# Editing a minibinder against a Chitiniphilus chemotaxis protein

The target, a chemotaxis protein from Chitiniphilus or possibly one domain of it: MDFDHAIMAHAEWRLKFTLAIGRQEQIDVAHVDADDCCTLGVWLKGDAGQLFGKLPAWADCVRLHEQFHHEASKVAATINGGHYYEAENMLLPGSSYCQASNELTGALNQLRDQAGL

The starting binder, 74 residues long: DLDDIIVMFMMVEMFMKYRRVGFDEEDYEEYIERVDRNIEDEEFRELAKKIIKAMADGNKEEVYDYAEELLELL

In silico complex, binder last:
């Protein structure tokens, strides 16, 4: 697993949402759920679970990955509903979206460290 | 990798400012200085400056065209 790539792929959504708000464009919610993040999710629940499933950071990654996607889907739905000022506020520092993003990044780094990778 | 993260945070902040209140001369100077100080990768740095200039010039189409190009580098 390329942890830096996985972290970056999830972090890029904040900028993608920001640009979609600026252009008042629709977000493909299936893309939010699937393309950049499915690789990490498949790995976490597959090989990582078999190799590292006893590490505390593994359980945190599984939970926080799901939480991040929940938060990202809420932002996408808010953008798609035309509520652009609300969507911007959801992306500000201190928001539940930013907290979920930061916690996932932290958990991925902890898993890398605990696994010796 | 560190440059990628710095670029993304700066761009998000910049775009929110630009959307809500626009960009004046002080904003231009501030963000150019931050780009020069914090971004080591020449390609990221030059593209960020094109976005900042387009914001200050009021060229909305260029702003988003350059932003898409930046996303492709990340």
């Amino acid at each position: 697993m390329d942890f830096d790539h996985a972290i970056m792929a999830h972090a890029e959504w904040r900028l993608k949402f920001t640009l979609a708000i600026g252009r008042q464009e629709q977000i493909d919610v299936a893309h939010v759920d699937a393309d950049d993040c499915c690789t990490l999710g498949v790995w976490l629940k597959g090989d990582a679970g078999q190799l590292f499933g006893k590490l505390p950071a593994w359980a945190d990654c599984v939970r926080l990955h799901e939480q991040f996607h929940h938060e990202a889907s809420k932002v996408a739905a808010t953008i798609n509903g035309g509520h652009y000022y609300e969507a911007e506020n959801m992306l500000l520092p201190g928001s539940s979206y930013c907290q979920a993003s930061n916690e996932l990044t932290g958990a991925l780094n902890q898993l890398r460290d605990q696994a010796g990778l | 990798d560190l440059d990628d993260i710095i670029v993304m945070f700066m761009m998000v902040e910049m775009f929110m400012k630009y959307r809500r209140v626009g960009f004046d001369e002080e904003d231009y100077e501030e963000y150019i200085e931050r780009v020069d100080r914090n971004i080591e990768d020449e390609e990221f740095r030059e593209l960020a400056k094109k976005i900042i200039k387009a914001m200050a010039d009021g060229n909305k189409e260029e702003v988003y065209d350059y932003a898409e190009e930046l996303l492709e580098l990340l």

The site is mostly helical. One stretch of the target, from M8 to R23, mixes nonpolar side chains such as L15 and L19 with charged ones such as E12, R14 and R23. A second stretch contributes Y85, E88, N89, L91 and L92. The binder's helix 1 reaches both stretches, while its helix 4 lies against the first.

All structures and binding outcomes here are computed, not measured. Each round edits the binder's parent sequence, meaning the best design so far, and is compared with it.

Round 1. Binding after M8→F + D65→S is predicted to be far worse than that of the parent sequence. In the parent, the binder's M8 in helix 1 rests against target M8, A11 and E12, and its D65 in helix 4 forms a salt bridge with target R23. The variant has no reliable pose. A rigid ring might crowd the first spot, and serine lacks the charge for the second, but this round cannot separate the effects.

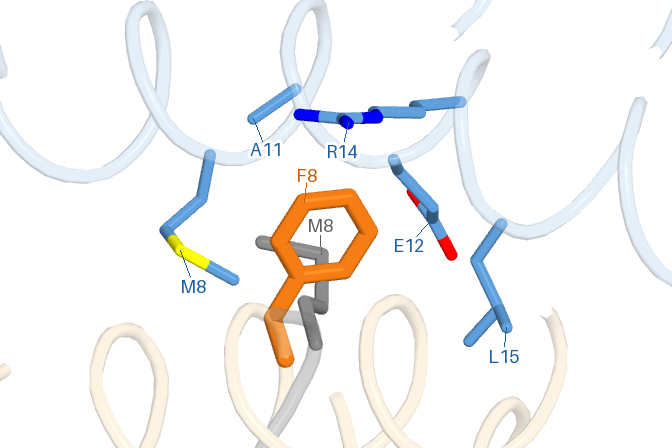
M8→F beside target M8, A11, E12, R14 and L15, with the old side chain in gray, the new one in orange and target residues in blue. Throughout, dashed lines are the polar contacts of just the one model drawn; a bond that most other predictions lack is treated as absent in the text.

Round 2. The binder bearing V12→I + L74→N is predicted to engage the target far less tightly than the parent does. Binder V12 sits in helix 1 against target R14 and L15, and the terminal L74 lies against target E12. The variant cannot be placed with confidence. Either the extra bulk of isoleucine or the polarity of asparagine could be responsible.

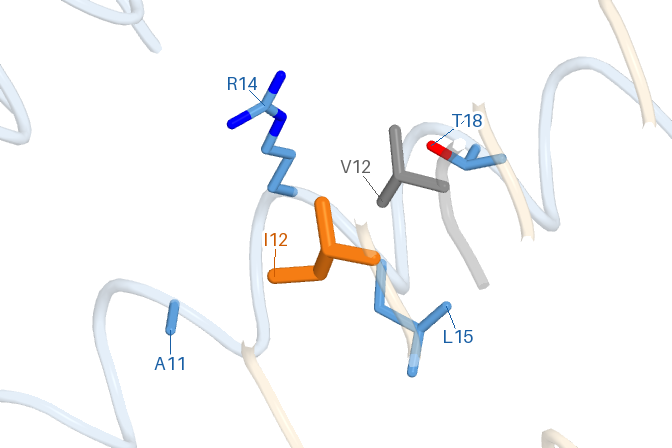
V12→I with target A11, R14, L15 and T18.

Round 3. The M11→L change greatly hurts predicted binding. The binder's M11, in helix 1, contacts target L15, and with leucine there the complex becomes uncertain. Both side chains are nonpolar, so shape is the likely issue: leucine is branched and shorter than the flexible methionine.

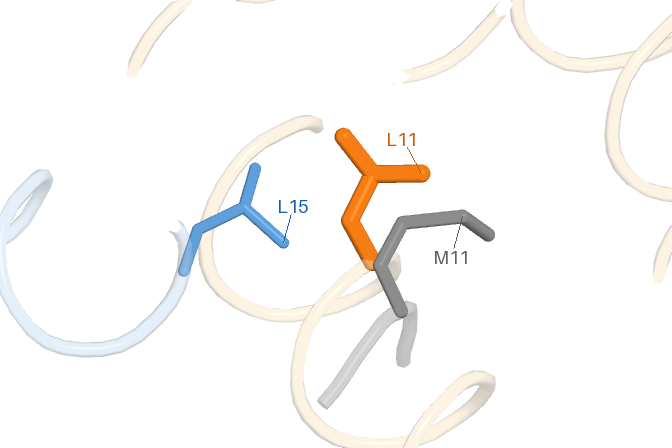
M11→L next to target L15.

Round 4. Against the target, the Y64→H + E68→L variant performs far worse than the parent in the prediction. In helix 4, binder Y64 covers target L19, G22 and R23 and makes a hydrogen bond to R23 involving the backbone, while binder E68 pairs with the charge of R23. No dependable pose emerges. Shrinking the ring and removing the acid could each weaken the hold on this patch.

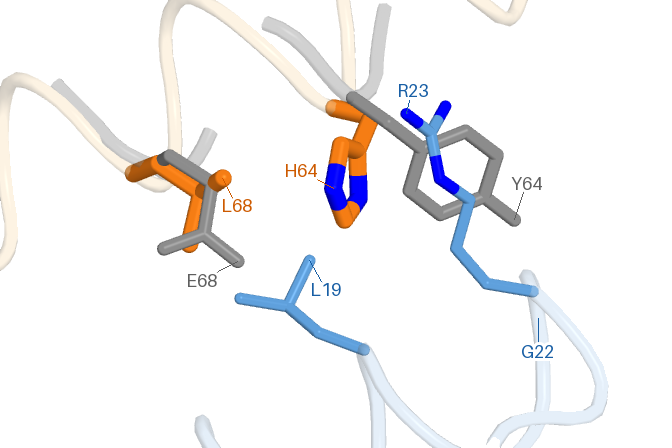
Y64→H + E68→L with target L19, G22 and R23.

Round 5. Predicted binding after R19→Q + L74→R falls far below the parent's. The binder's R19, in helix 1, lies along target I21 and E88 and forms a salt bridge with E88, which neutral glutamine cannot do. Arginine at 74 could in principle pair with target E12, but the model settles on no pose that would show this. Neither edit can be blamed individually.

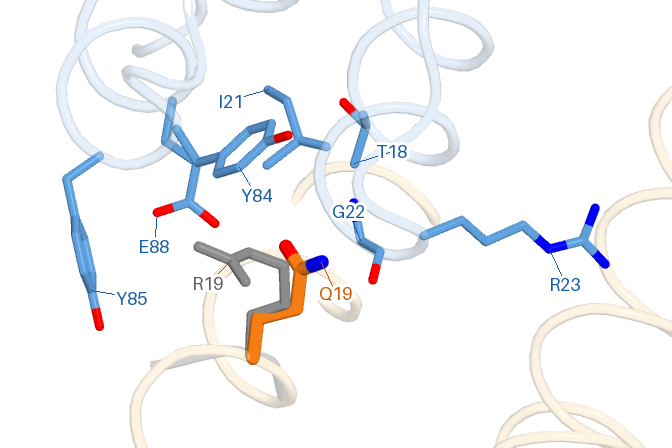
R19→Q laid onto the parent's pose, with target T18, I21, G22, R23, Y84, Y85 and E88.

Round 6. The binder bearing D65→N is expected to engage the target about as tightly as the parent does. The salt bridge to target R23 disappears, and N65 makes no lasting contact in its place. That bridge appears dispensable, perhaps because binder E68 also pairs with R23. The edit is not kept.

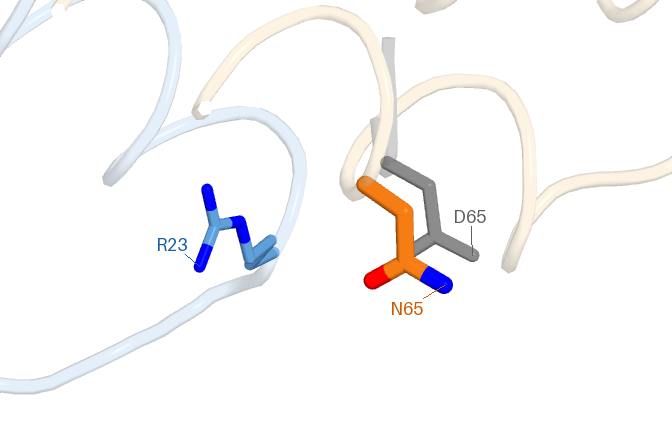
D65→N near target R23.

Round 7. The L71→Y change is predicted to hurt binding badly. Like the leucine, the new tyrosine in helix 4 contacts target L15 and K16, but the binder's A67 loses touch with target L19. The large, stiff ring may prop this helix away from the surface.

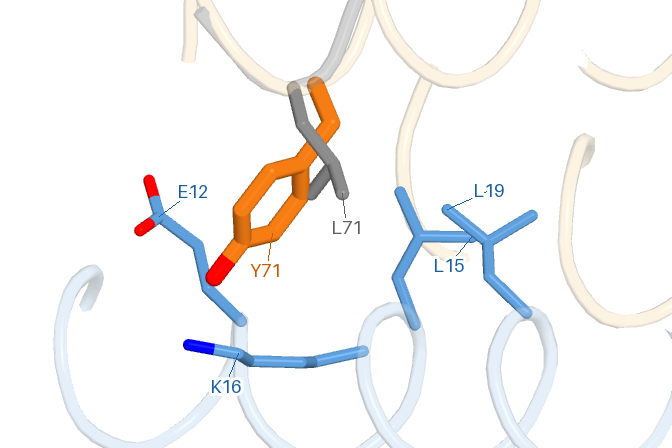
L71→Y with target E12, L15, K16 and L19.

Round 8. The R19→L + A67→Q variant performs far worse than the parent in the model. Leucine cannot reproduce the salt bridge between binder R19 and target E88, and glutamine puts a longer, polar group where binder A67 meets target L19. With no trustworthy pose, either explanation remains possible.

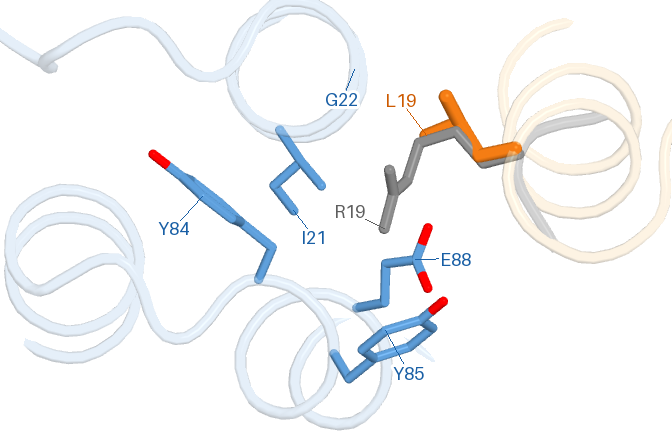
R19→L laid onto the parent's pose, with target I21, G22, Y84, Y85 and E88.

Round 9. Computed binding after L74→M is on par with the parent's. Where the leucine rested on target E12, methionine only grazes E12 and L15, and the binder's M8 gains contact with target L15. The end of the chain seems to accept either nonpolar residue, and the parent keeps L74.

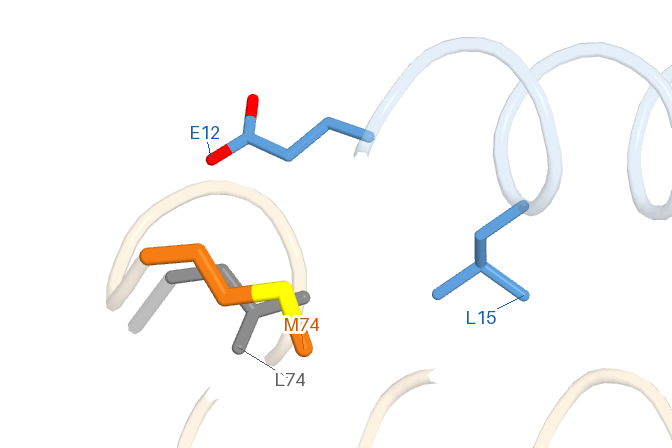
L74→M with target E12 and L15.

Round 10. The binder bearing E68→W is predicted to engage the target far less tightly than the parent does. Tryptophan replaces the acid that paired with target R23, and the pose becomes unreliable. Lost charge, added bulk or both may be the cause.

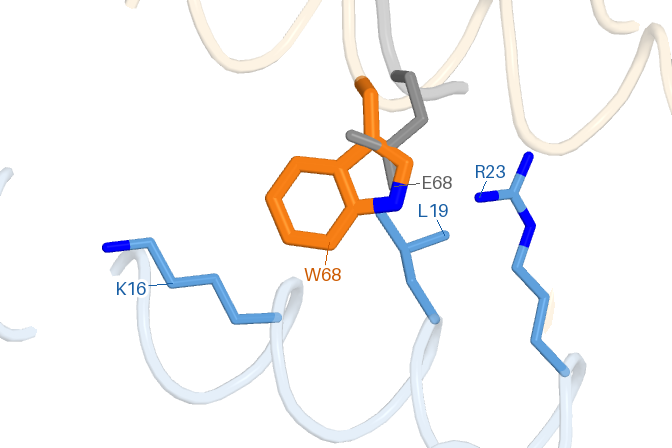
E68→W with target K16, L19 and R23.

Round 11. The D1→N + R19→K change sharply hurts predicted binding. The binder's D1, at its loose N-terminus, only brushes target M8, whereas its R19 engages target I21 and E88. The variant has no convincing pose. R19 has more to lose, although this pairing cannot prove it is the cause.

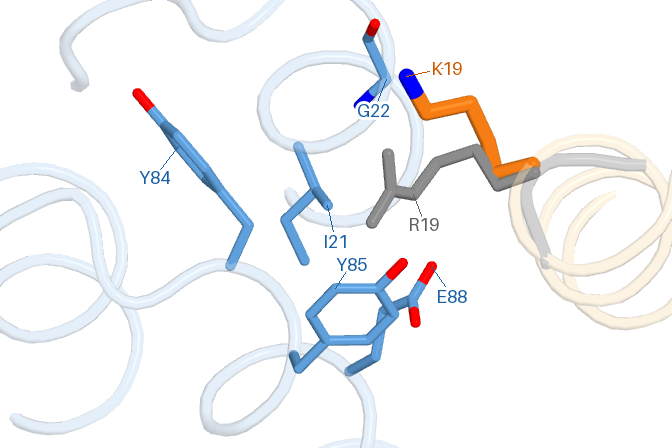
R19→K laid onto the parent's pose, with target I21, G22, Y84, Y85 and E88.

Round 12. The E68→L variant is computed to perform far worse than the parent. It loses the salt bridge to target R23 and cannot be positioned reliably, so this edit alone could account for round 4. Since leucine and tryptophan both fare poorly, the missing charge is a likelier explanation than bulk.

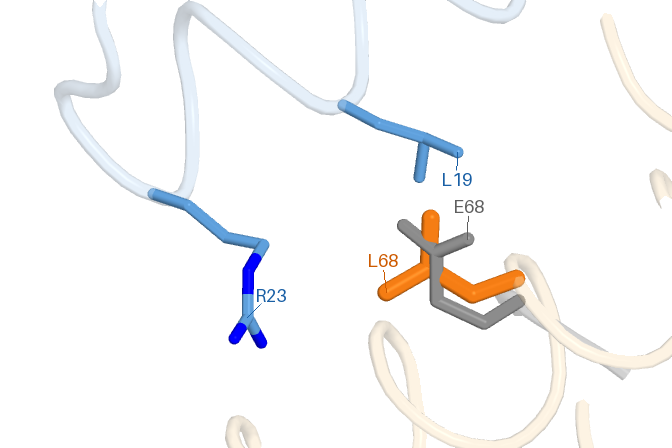
E68→L with target L19 and R23.

Round 13. Binding after D27→A is predicted to be worse than the parent's. This position in the binder's helix 2 has no persistent target contact before or after the edit, so contacts do not explain the result.

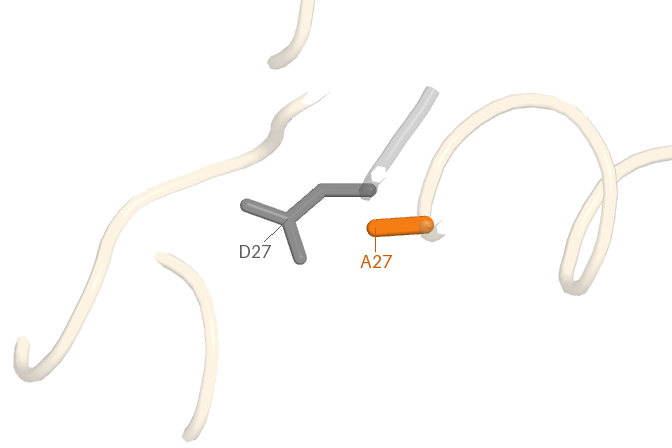
D27→A, with no target residue close enough to be drawn.

Round 14. The binder bearing L71→M is predicted to engage the target more tightly than the parent does. Methionine keeps the contacts with target L15 and K16 and also reaches L19. Its slender, flexible chain can probably follow this surface in a way that tyrosine could not. The variant becomes the parent sequence.

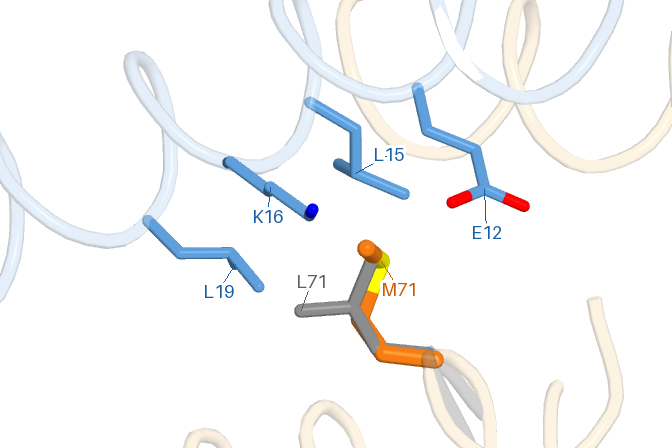
L71→M with target E12, L15, K16 and L19.

Round 15. The R19→K change, made on the new parent, severely hurts predicted binding. Lysine keeps the positive charge, yet no reliable pose remains. Charge alone therefore seems insufficient: arginine's longer reach and flat, hydrogen-bonding tip may be needed to lie along target I21 and pair with E88. That reading also fits the glutamine and leucine variants.

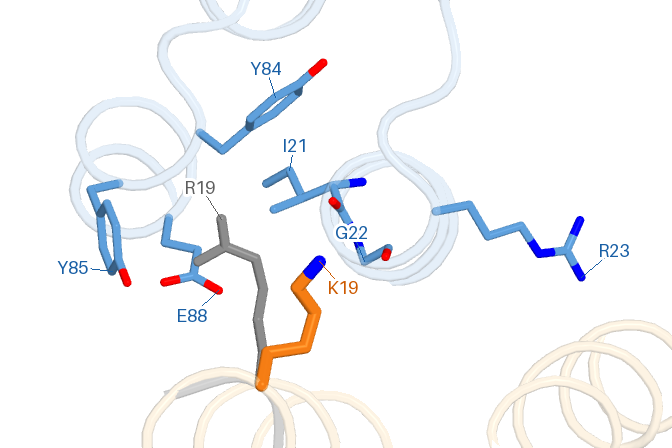
R19→K laid onto the parent's pose, with target I21, G22, R23, Y84, Y85 and E88.

Round 16. The I5→M + M16→I variant is predicted to perform better than the parent. In helix 1, binder I5 only skimmed target M8, whereas M5 rests on target A11. The shorter I16 keeps target E88 and L92 but gives up L91. Elsewhere, binder M8 leaves target M8 and A11, and binder M11 leaves target L15. Binder M8 and F15 now meet L15, and binder R20 gains a hydrogen bond to the backbone of target Y85. The helix may be seating itself better, though neither edit can take the credit alone. Both are carried forward.

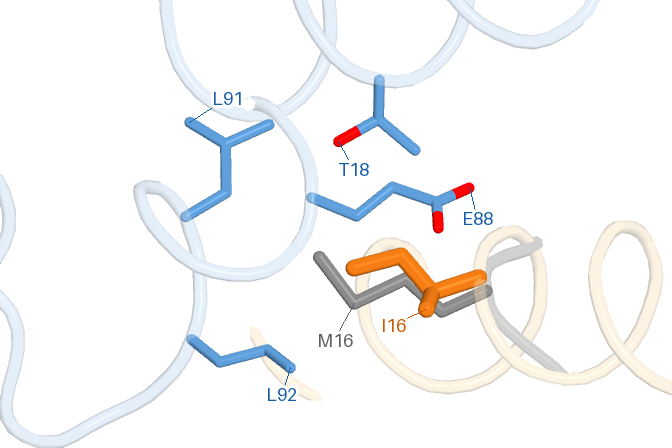
M16→I with target T18, E88, L91 and L92.

Round 17. Binding after F9→D is predicted to be better than that of the parent sequence. The phenylalanine in helix 1 lay against target R14, and the aspartate forms a salt bridge with it instead. An opposite charge appears to suit this arginine better than a nonpolar ring does. The edit is kept.

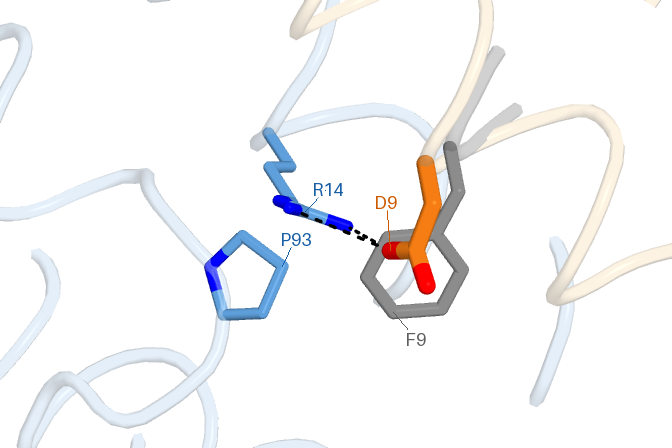
F9→D with target R14 and P93.

The best design overall carries I5→M + F9→D + M16→I + L71→M. It is predicted to bind far better than the starting binder, and its interface is modelled with confidence.

Its sequence: DLDDMIVMDMMVEMFIKYRRVGFDEEDYEEYIERVDRNIEDEEFRELAKKIIKAMADGNKEEVYDYAEELMELL

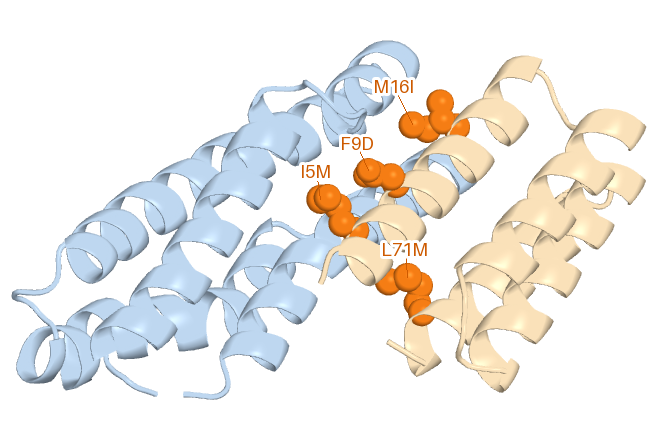
The whole final complex, with the target in pale blue, the binder in pale orange and the side chains that differ from the start as orange spheres.

For this target, the predictions favor a closely fitted nonpolar center with matching charges around it. Target L15 and L19 form that center, covered by binder M8, V12, F15, Y64, A67 and M71. Flexible methionine is preferred at binder position 71, and is favored over leucine at 11 even though M11's contact with L15 is absent from the final model. M5 and I16 are supported only as a pair.

Around the center, the predictions favor binder acids at 9 and 68, facing target R14 and R23, and arginine specifically at 19, facing target E88. Binder R20 also engages target Y85, E88 and N89, but was never varied. Positions 65 and 74 tolerate the conservative edits D65→N and L74→M. The changes to avoid, on these predictions, are a bulky ring at 71, a nonpolar residue at 68, even lysine at 19, and alanine at 27, despite that position's distance from the target.